# Changes to a nanobody against the pilus assembly protein PilZ

The target was the bacterial pilus assembly protein PilZ: MAEKRNINRYRKRLQLRFGENGPAHMAFTEDISESGLFIRTSRVYPPNTNLEIELLSIEDDELVNMKGVVMWAKAVPSALLRTAKKSGMGVKITNITSGEECYNKLLD

The starting binder was this nanobody, numbered sequentially along its chain: QVQLQESGGGLVQAGGSLRLSCAASGSIPIIDLVTWYRQAPGKQREWVATMTPKGRKNYASSVEGRFTLSRDNAKNTVYLQMNSLKPEDTAVYYCNLTADEKEYWGQGTQVTVSS

The two are predicted to dock like this:
Amino acid sequence: MAEKRNINRYRKRLQLRFGENGPAHMAFTEDISESGLFIRTSRVYPPNTNLEIELLSIEDDELVNMKGVVMWAKAVPSALLRTAKKSGMGVKITNITSGEECYNKLLD
Amino acid sequence: QVQLQESGGGLVQAGGSLRLSCAASGSIPIIDLVTWYRQAPGKQREWVATMTPKGRKNYASSVEGRFTLSRDNAKNTVYLQMNSLKPEDTAVYYCNLTADEKEYWGQGTQVTVSS
């Protein structure tokens, strides 16, 4: 029996850091959901890359620490950056290591 | 615009301590995050520590328990206290601020830890 998933995505621009060996690179989200993030960045990793993520909640003055995996990556050539197309990564959240309650409050 | 200047680097023996400073000047906006990075020769830049506006702190596992962030709001200065230094801590240390959705970098300060 397959379980139906209803994943809402919320368009939010939240500051974060991400990277393979610690959250070294700054970027912003395009949207967030219960299970994932769209990270808008020209610094993309290939699918199946494991990431460490540090997301800032300004309202709660809290850092949400997460682990995720890159599900898709889109690199937009610099000649196209002035169009509506955006470089970025879809990241599946594999674990929220701290700040889960804070993250859940952002899903609105 | 914001200008950042790191200071406090230098040569120190293993087990020693240094305190790095990051002084912000100019038209200082509301600061979102203060972050320290480091880069050793031939390696990628590595995240070290992050502090939120109200002082919540996050550290890389390699430095936790040895490094401490703090700040002096009256001086617009952030500090990185580095204790129990190891040769592996040798790097150029960079202060980074994010404010008003913009990122600002200092020029870096060299820390060298001899064995």

Every structure and binding outcome described here was predicted by computation, not measured.

## 1. Position 98

The first variant put tyrosine in place of Thr98, a CDR3 residue of the binder that hydrogen-bonded to the target's Gln15. It was predicted to bind far more weakly than the starting design, and no reliable complex emerged. The aromatic ring may have been too large for the site.

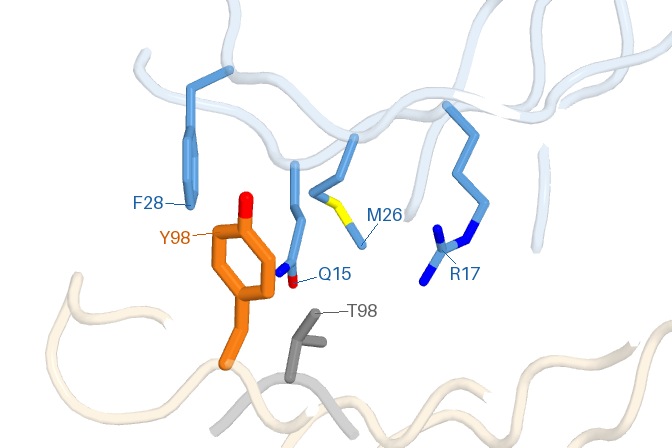
Tyrosine in place of Thr98 near the target's Gln15, Arg17, Met26 and Phe28, with the old side chain gray, the new one orange and target residues blue. Only one of the repeated predictions is pictured each time, with dashes for its possible hydrogen bonds; only those that persist from model to model count as bonds in the text.

## 2. Positions 33 and 52

Isoleucine replaced Leu33 in CDR1, which lay against the target's Leu56. Methionine replaced Thr52 in CDR2, which hydrogen-bonded to the target's Asp61 and contacted both it and Leu63. The predicted loss was large, and the binder's placement became uncertain. Methionine lacks threonine's hydroxyl and isoleucine branches closer to the backbone than leucine, so either could have disturbed the fit.

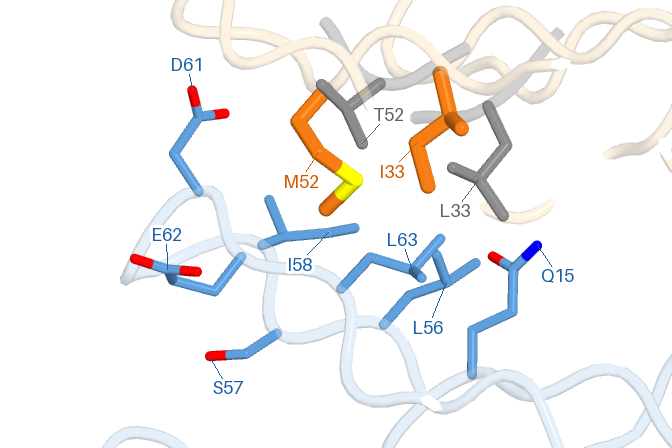
Isoleucine in place of Leu33 and methionine in place of Thr52, near the target's Leu56, Asp61 and Leu63.

## 3. Position 56

Glycine took the place of Arg56 in CDR2, which only grazed the target's Asp61, Glu62 and Leu63. This variant ranked lower. Glycine kept just a faint contact with Asp61. Such light contacts explained little, but removing a positive charge near acidic residues, or loosening the loop, may have mattered.

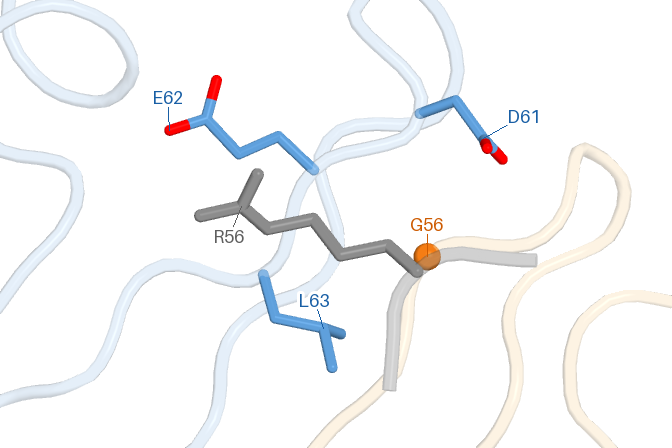
Glycine in place of Arg56, beside the target's Asp61, Glu62 and Leu63.

## 4. Positions 50 and 98

Asparagine replaced Thr50 in CDR2, which hydrogen-bonded to the target's Glu54 and rested against it and Leu63. Isoleucine replaced Thr98, the partner of the target's Gln15. Together they were expected to hurt badly, and the model could not settle on a binding position. Both changes removed a bonding hydroxyl and added bulk, and their effects could not be separated.

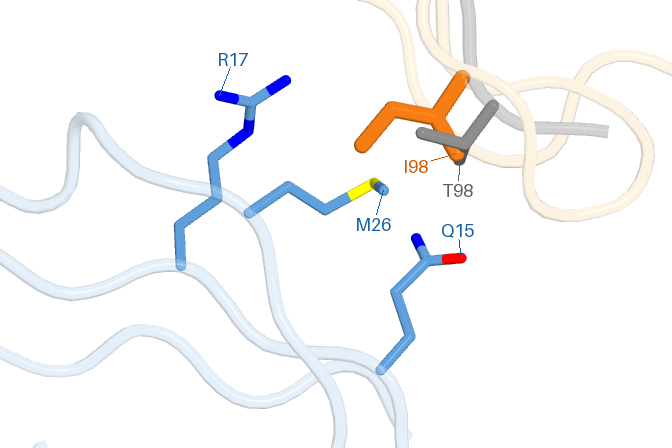
Isoleucine in place of Thr98, near the target's Gln15, Arg17 and Met26.

## 5. Positions 53 and 54

In CDR2, alanine went in place of Pro53, which brushed the target's Asp61. Arginine went in place of Lys54, which lay against Asp61 and hydrogen-bonded to it through the backbone. The variant was predicted to bind more tightly and became the best design so far.

Ala53 made a backbone hydrogen bond to Asp61, plausibly because alanine has the amide hydrogen that proline lacks. Arg54 kept lysine's contacts, adding a salt bridge to Asp61 and a hydrogen bond to the backbone of the target's Asp60. The binder's Arg56 also gained a salt bridge to Glu62. The loop seemed better matched to this acidic stretch, though neither change could be credited alone.

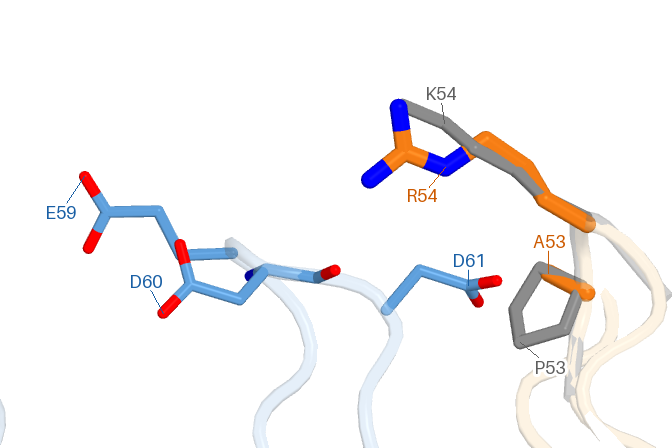
Alanine in place of Pro53 and arginine in place of Lys54, beside the target's Glu59, Asp60 and Asp61.

## 6. Positions 50 and 53

This variant had histidine in place of Thr50, which bonded to the target's Glu54, and tyrosine in place of the new Ala53, whose backbone bonded to Asp61. It was far inferior by the score, with no dependable structure for the complex. Rings in place of small side chains may have crowded CDR2 away from the target.

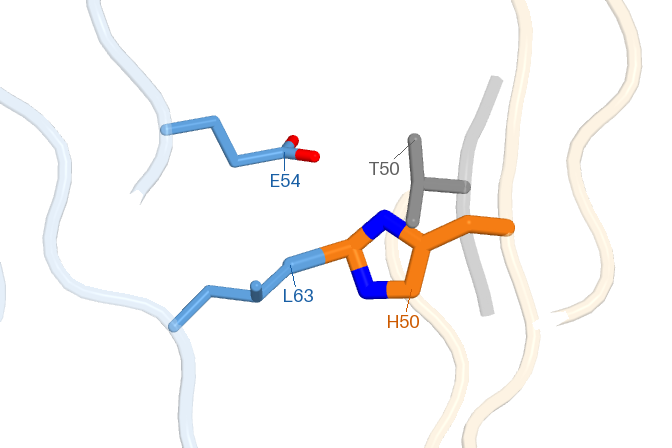
Histidine in place of Thr50, near the target's Glu54 and Leu63.

## 7. Positions 33 and 53

Arginine replaced Leu33, the neighbor of the target's Leu56, and proline returned in place of Ala53, which bonded to the target's Asp61. A large predicted loss followed, and the docking was uncertain. Arginine would bring charge to a hydrophobic contact, while proline cannot donate a backbone hydrogen bond. Both may have contributed.

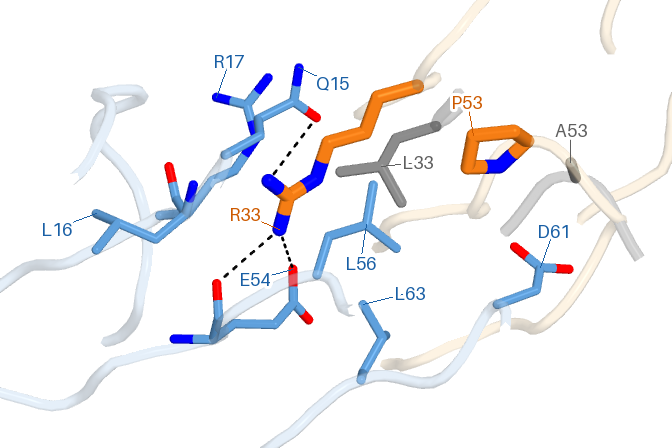
Arginine in place of Leu33 and proline in place of Ala53, with target residues including Arg17, Leu56 and Asp61.

## 8. Positions 32 and 98

Glutamate replaced Asp32 in CDR1, which lightly touched the target's Gln15, Leu56 and Ile58. Valine replaced Thr98, which both contacted and hydrogen-bonded to Gln15. The pair was expected to hurt. Glu32 reached Ile58, but Val98 met Gln15 without a hydrogen bond, and the binder's Asn58 lost contact with the target's Leu63. Valine has nearly threonine's shape, so the missing hydroxyl was a likely cause, although glutamate could have shared the blame.

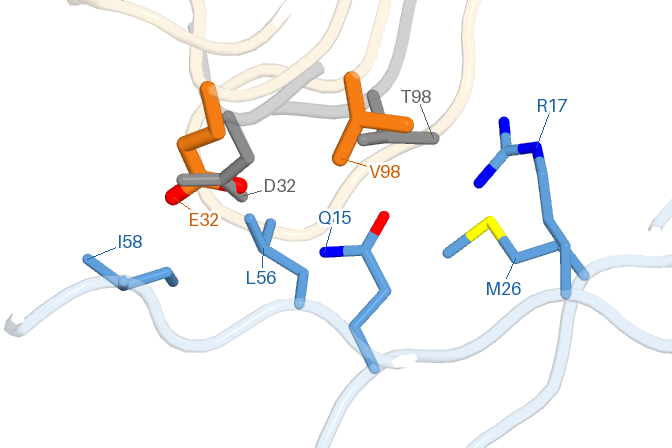
Glutamate in place of Asp32 and valine in place of Thr98, near the target's Gln15, Leu56 and Ile58.

## 9. Positions 33 and 58

Phenylalanine took the place of Leu33, next to the target's Leu56. Serine took the place of Asn58 in CDR2, which hydrogen-bonded to the target's Glu54 and Asn65 and contacted Leu63. The variant ranked far lower and could not be positioned with confidence. The ring may have been too bulky, or serine too short to reach asparagine's partners.

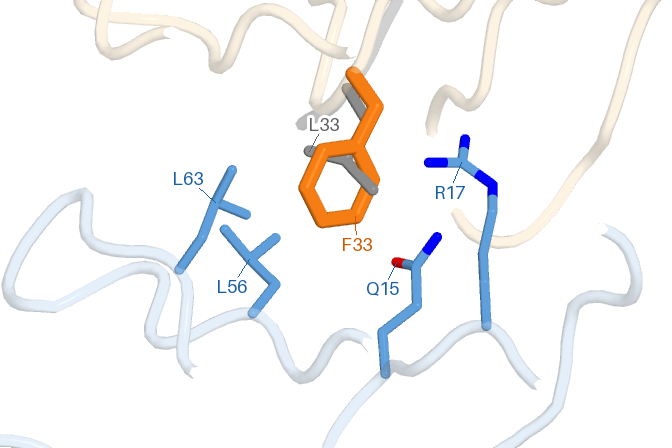
Phenylalanine in place of Leu33, near the target's Gln15, Arg17, Leu56 and Leu63.

## 10. Position 52

Serine replaced Thr52, which hydrogen-bonded to the target's Asp61 and leaned on Leu63. Predicted binding was much weaker, and no trustworthy complex was obtained. Because serine keeps the hydroxyl, threonine's methyl group probably mattered, either by contacting Leu63 or by holding the hydroxyl in position.

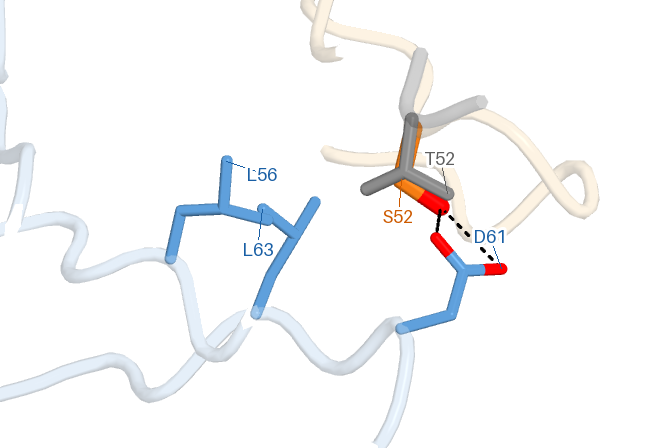
Serine in place of Thr52, near the target's Leu56, Asp61 and Leu63.

## 11. Position 98

Leucine went in place of Thr98, which lay against the target's Gln15 and hydrogen-bonded to it. The result was a large predicted loss. Leu98 still touched Gln15 but could not bond to it with its side chain. Extra hydrocarbon was apparently a poor substitute for a hydroxyl at this polar site.

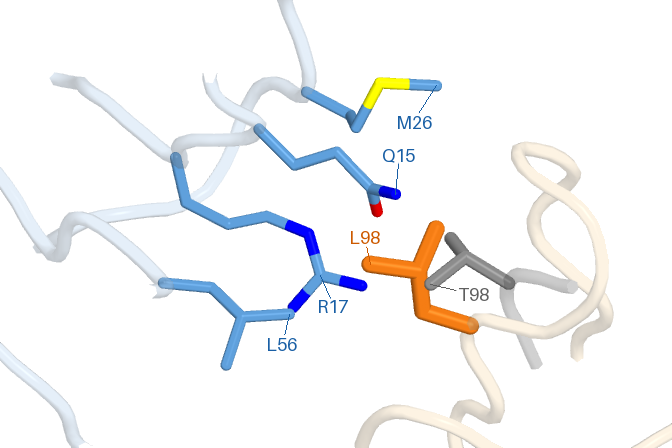
Leucine in place of Thr98, near the target's Gln15, Arg17, Met26 and Leu56.

## 12. Position 98

Serine went in place of Thr98, which lay against the target's Gln15 and hydrogen-bonded to it. This variant was superior by the score and became the best design so far. Ser98 kept the hydrogen bond with less close contact, while the binder's Arg54 lost its salt bridge to Asp61. The contacts alone did not explain the gain. Taken with tyrosine, isoleucine, valine and leucine, however, it suggested that the site preferred a hydroxyl with very little bulk.

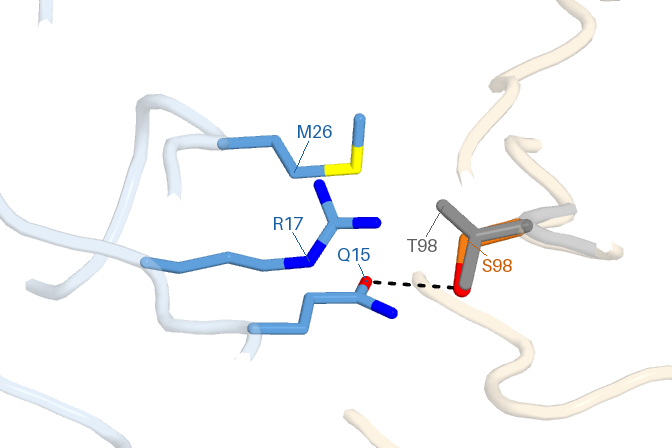
Serine in place of Thr98, near the target's Gln15, Arg17 and Met26.

## 13. Positions 54 and 96

Isoleucine replaced Arg54, which contacted the target's Asp61 and bonded to it through the backbone. Methionine replaced Asn96 in CDR3, which hydrogen-bonded to the target's Arg17. The variant was predicted to bind far more weakly, with its placement unresolved. Each change set a nonpolar side chain beside a charged target residue, and either could have been responsible.

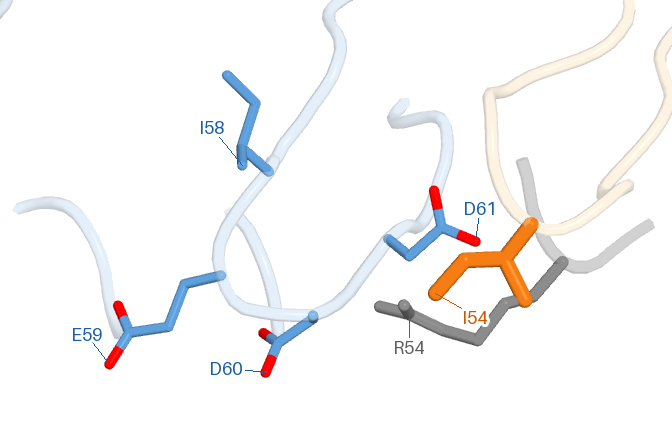
Isoleucine in place of Arg54, beside the target's Ile58, Glu59, Asp60 and Asp61.

## 14. Positions 53 and 101

Proline replaced Ala53, whose backbone bonded to the target's Asp61. Aspartate replaced Glu101 in CDR3, which formed a salt bridge with the target's Arg13 and rested on Phe28. The variant ranked lower. Pro53 only skimmed Asp61, and the shorter Asp101 kept the salt bridge but lost Phe28. Either missing interaction could account for the decline.

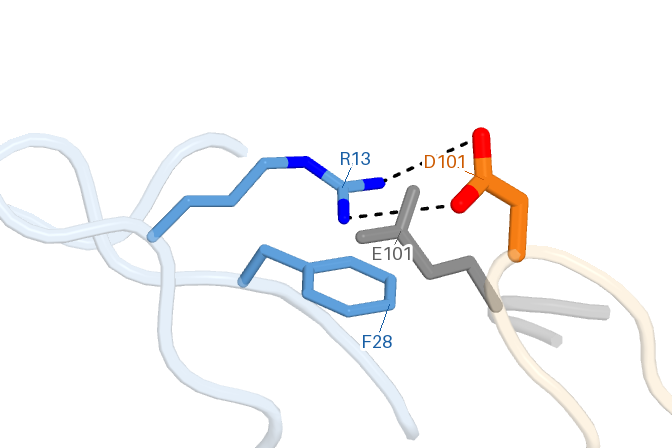
Aspartate in place of Glu101, near the target's Arg13 and Phe28.

## 15. Positions 35 and 57

Tyrosine took the place of Thr35 in CDR1, which scarcely reached the target's Arg17. Threonine took the place of Lys57 in CDR2, which had no consistent target contact. The changes brought a predicted gain, and both were carried forward in the best design so far.

Tyr35 lay against the target's Arg17 and Pro23 and hydrogen-bonded to Glu54, whereas Thr57 merely grazed Leu63. The binder's Ser98 gained a hydrogen bond to Arg17, its Tyr37 switched from bonding the backbone of Ala24 to that of Pro23, and its Asn58 lost contact with Leu63. Tyrosine probably filled unused space and supplied a well-placed hydroxyl, though it was not tested alone.

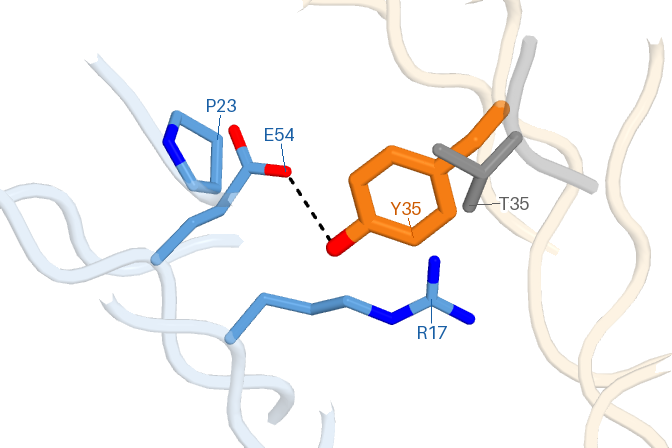
Tyrosine in place of Thr35, near the target's Arg17, Pro23 and Glu54.

## 16. Positions 50 and 54

Arginine replaced Thr50, which bonded to the target's Glu54 and contacted Leu63. Asparagine replaced Arg54, which sat against the target's Asp61 with a backbone hydrogen bond. The variant was far inferior by the score and gave no convincing complex. Although arginine complements glutamate in charge, it may have been too large for position 50. The loss of positive charge near Asp61 could also have counted.

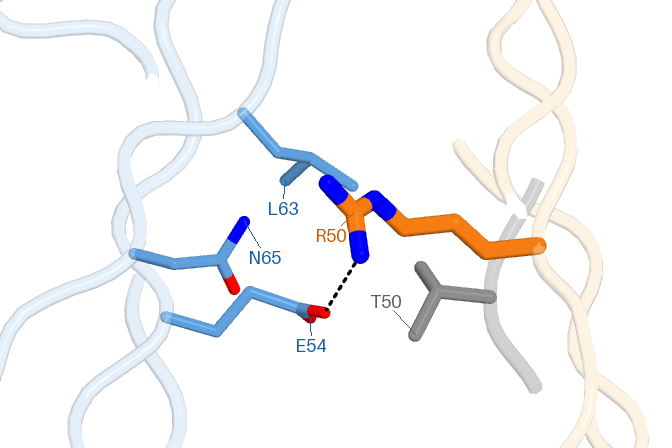
Arginine in place of Thr50, near the target's Glu54, Leu63 and Asn65.

## 17. Positions 35 and 54

Threonine returned in place of Tyr35, which engaged the target's Arg17, Pro23 and Glu54. Lysine returned in place of Arg54, next to the target's Asp61. Predicted binding weakened. Lys54 kept arginine's contacts, but Thr35 retained only a faint touch on Arg17. The binder's Ser98 lost its bond to Arg17, and its Tyr37 shifted back to Ala24. This pointed to tyrosine's removal as the likelier cause, without isolating it.

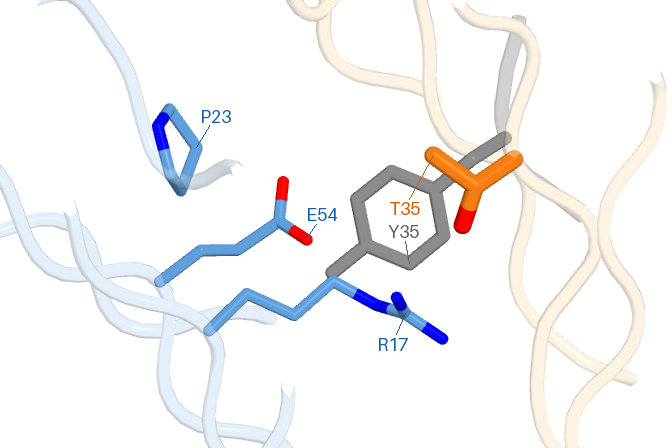
Threonine in place of Tyr35, near the target's Arg17, Pro23 and Glu54.

## 18. Positions 35 and 56

Aspartate replaced both Tyr35, with its contacts to the target's Arg17, Pro23 and Glu54, and Arg56, which formed a salt bridge with the target's Glu62. The changes were expected to hurt greatly, and the binding arrangement was left in doubt. Besides removing the ring and the salt bridge, they probably brought negative charges close to Glu54 and Glu62.

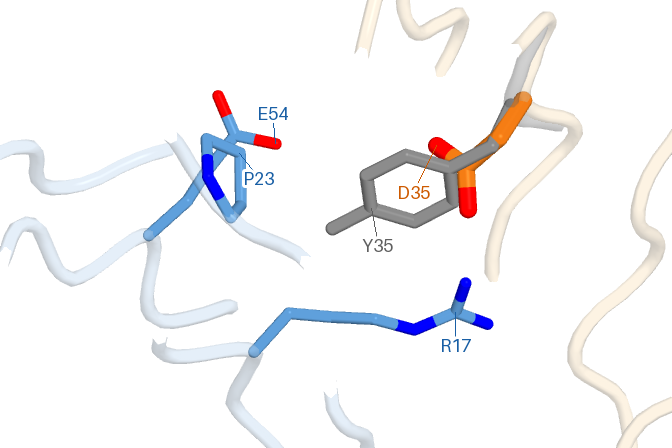
Aspartate in place of Tyr35, laid onto the earlier design's pose, near the target's Arg17, Pro23 and Glu54.

## The best design overall

Variant 15 ranked highest, far above the start, and its interface was predicted with confidence. It carried Tyr35, Ala53, Arg54, Thr57 and Ser98.

Its sequence was: QVQLQESGGGLVQAGGSLRLSCAASGSIPIIDLVYWYRQAPGKQREWVATMTARGRTNYASSVEGRFTLSRDNAKNTVYLQMNSLKPEDTAVYYCNLSADEKEYWGQGTQVTVSS

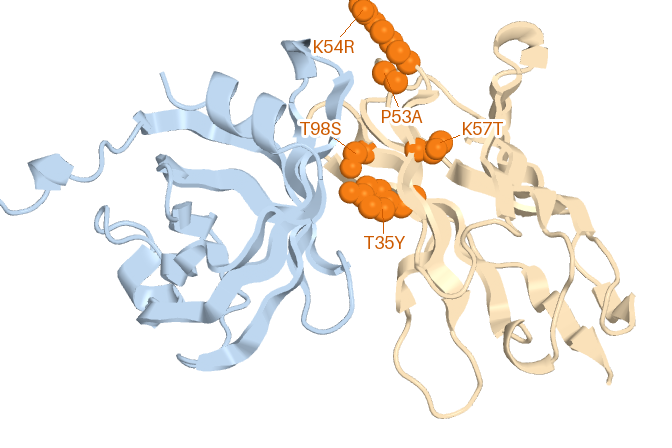
The final complex, with the target pale blue, the binder pale orange and the side chains that differ from the start as orange spheres.

## What the target wants from a binder

Along the target's acidic stretch, the predictions favored Thr52 and a free backbone amide at binder position 53, both bonding to Asp61, with arginine at 54 beside Asp61 and at 56 opposite Glu62. Around the target's Glu54 they favored compact, polar Thr50 and Asn58, together with Tyr35, which also reached Arg17 and Pro23. The binder's Leu33 supplied a hydrophobic contact with Leu56.

At the target's Gln15 and Arg17, the preferred partner was the small hydroxyl side chain of Ser98, with Asn96 also bonding to Arg17. The binder's Glu101 paired with Arg13 and was long enough to reach Phe28. Its Glu103 paired with Arg17 and contacted Met26, while framework residues Tyr37 and Trp47 met Pro23, although these three were never varied.

The clearest things to avoid, from single changes, were large side chains at 98, serine at 52 and glycine at 56. Paired changes argued less directly against added bulk at 50, replacing Leu33, proline at 53 and aspartate at 35 or 56. Overall, the predictions favored complementary charges and closely sized hydrogen-bonding groups, with extra bulk only where there seemed to be room for it.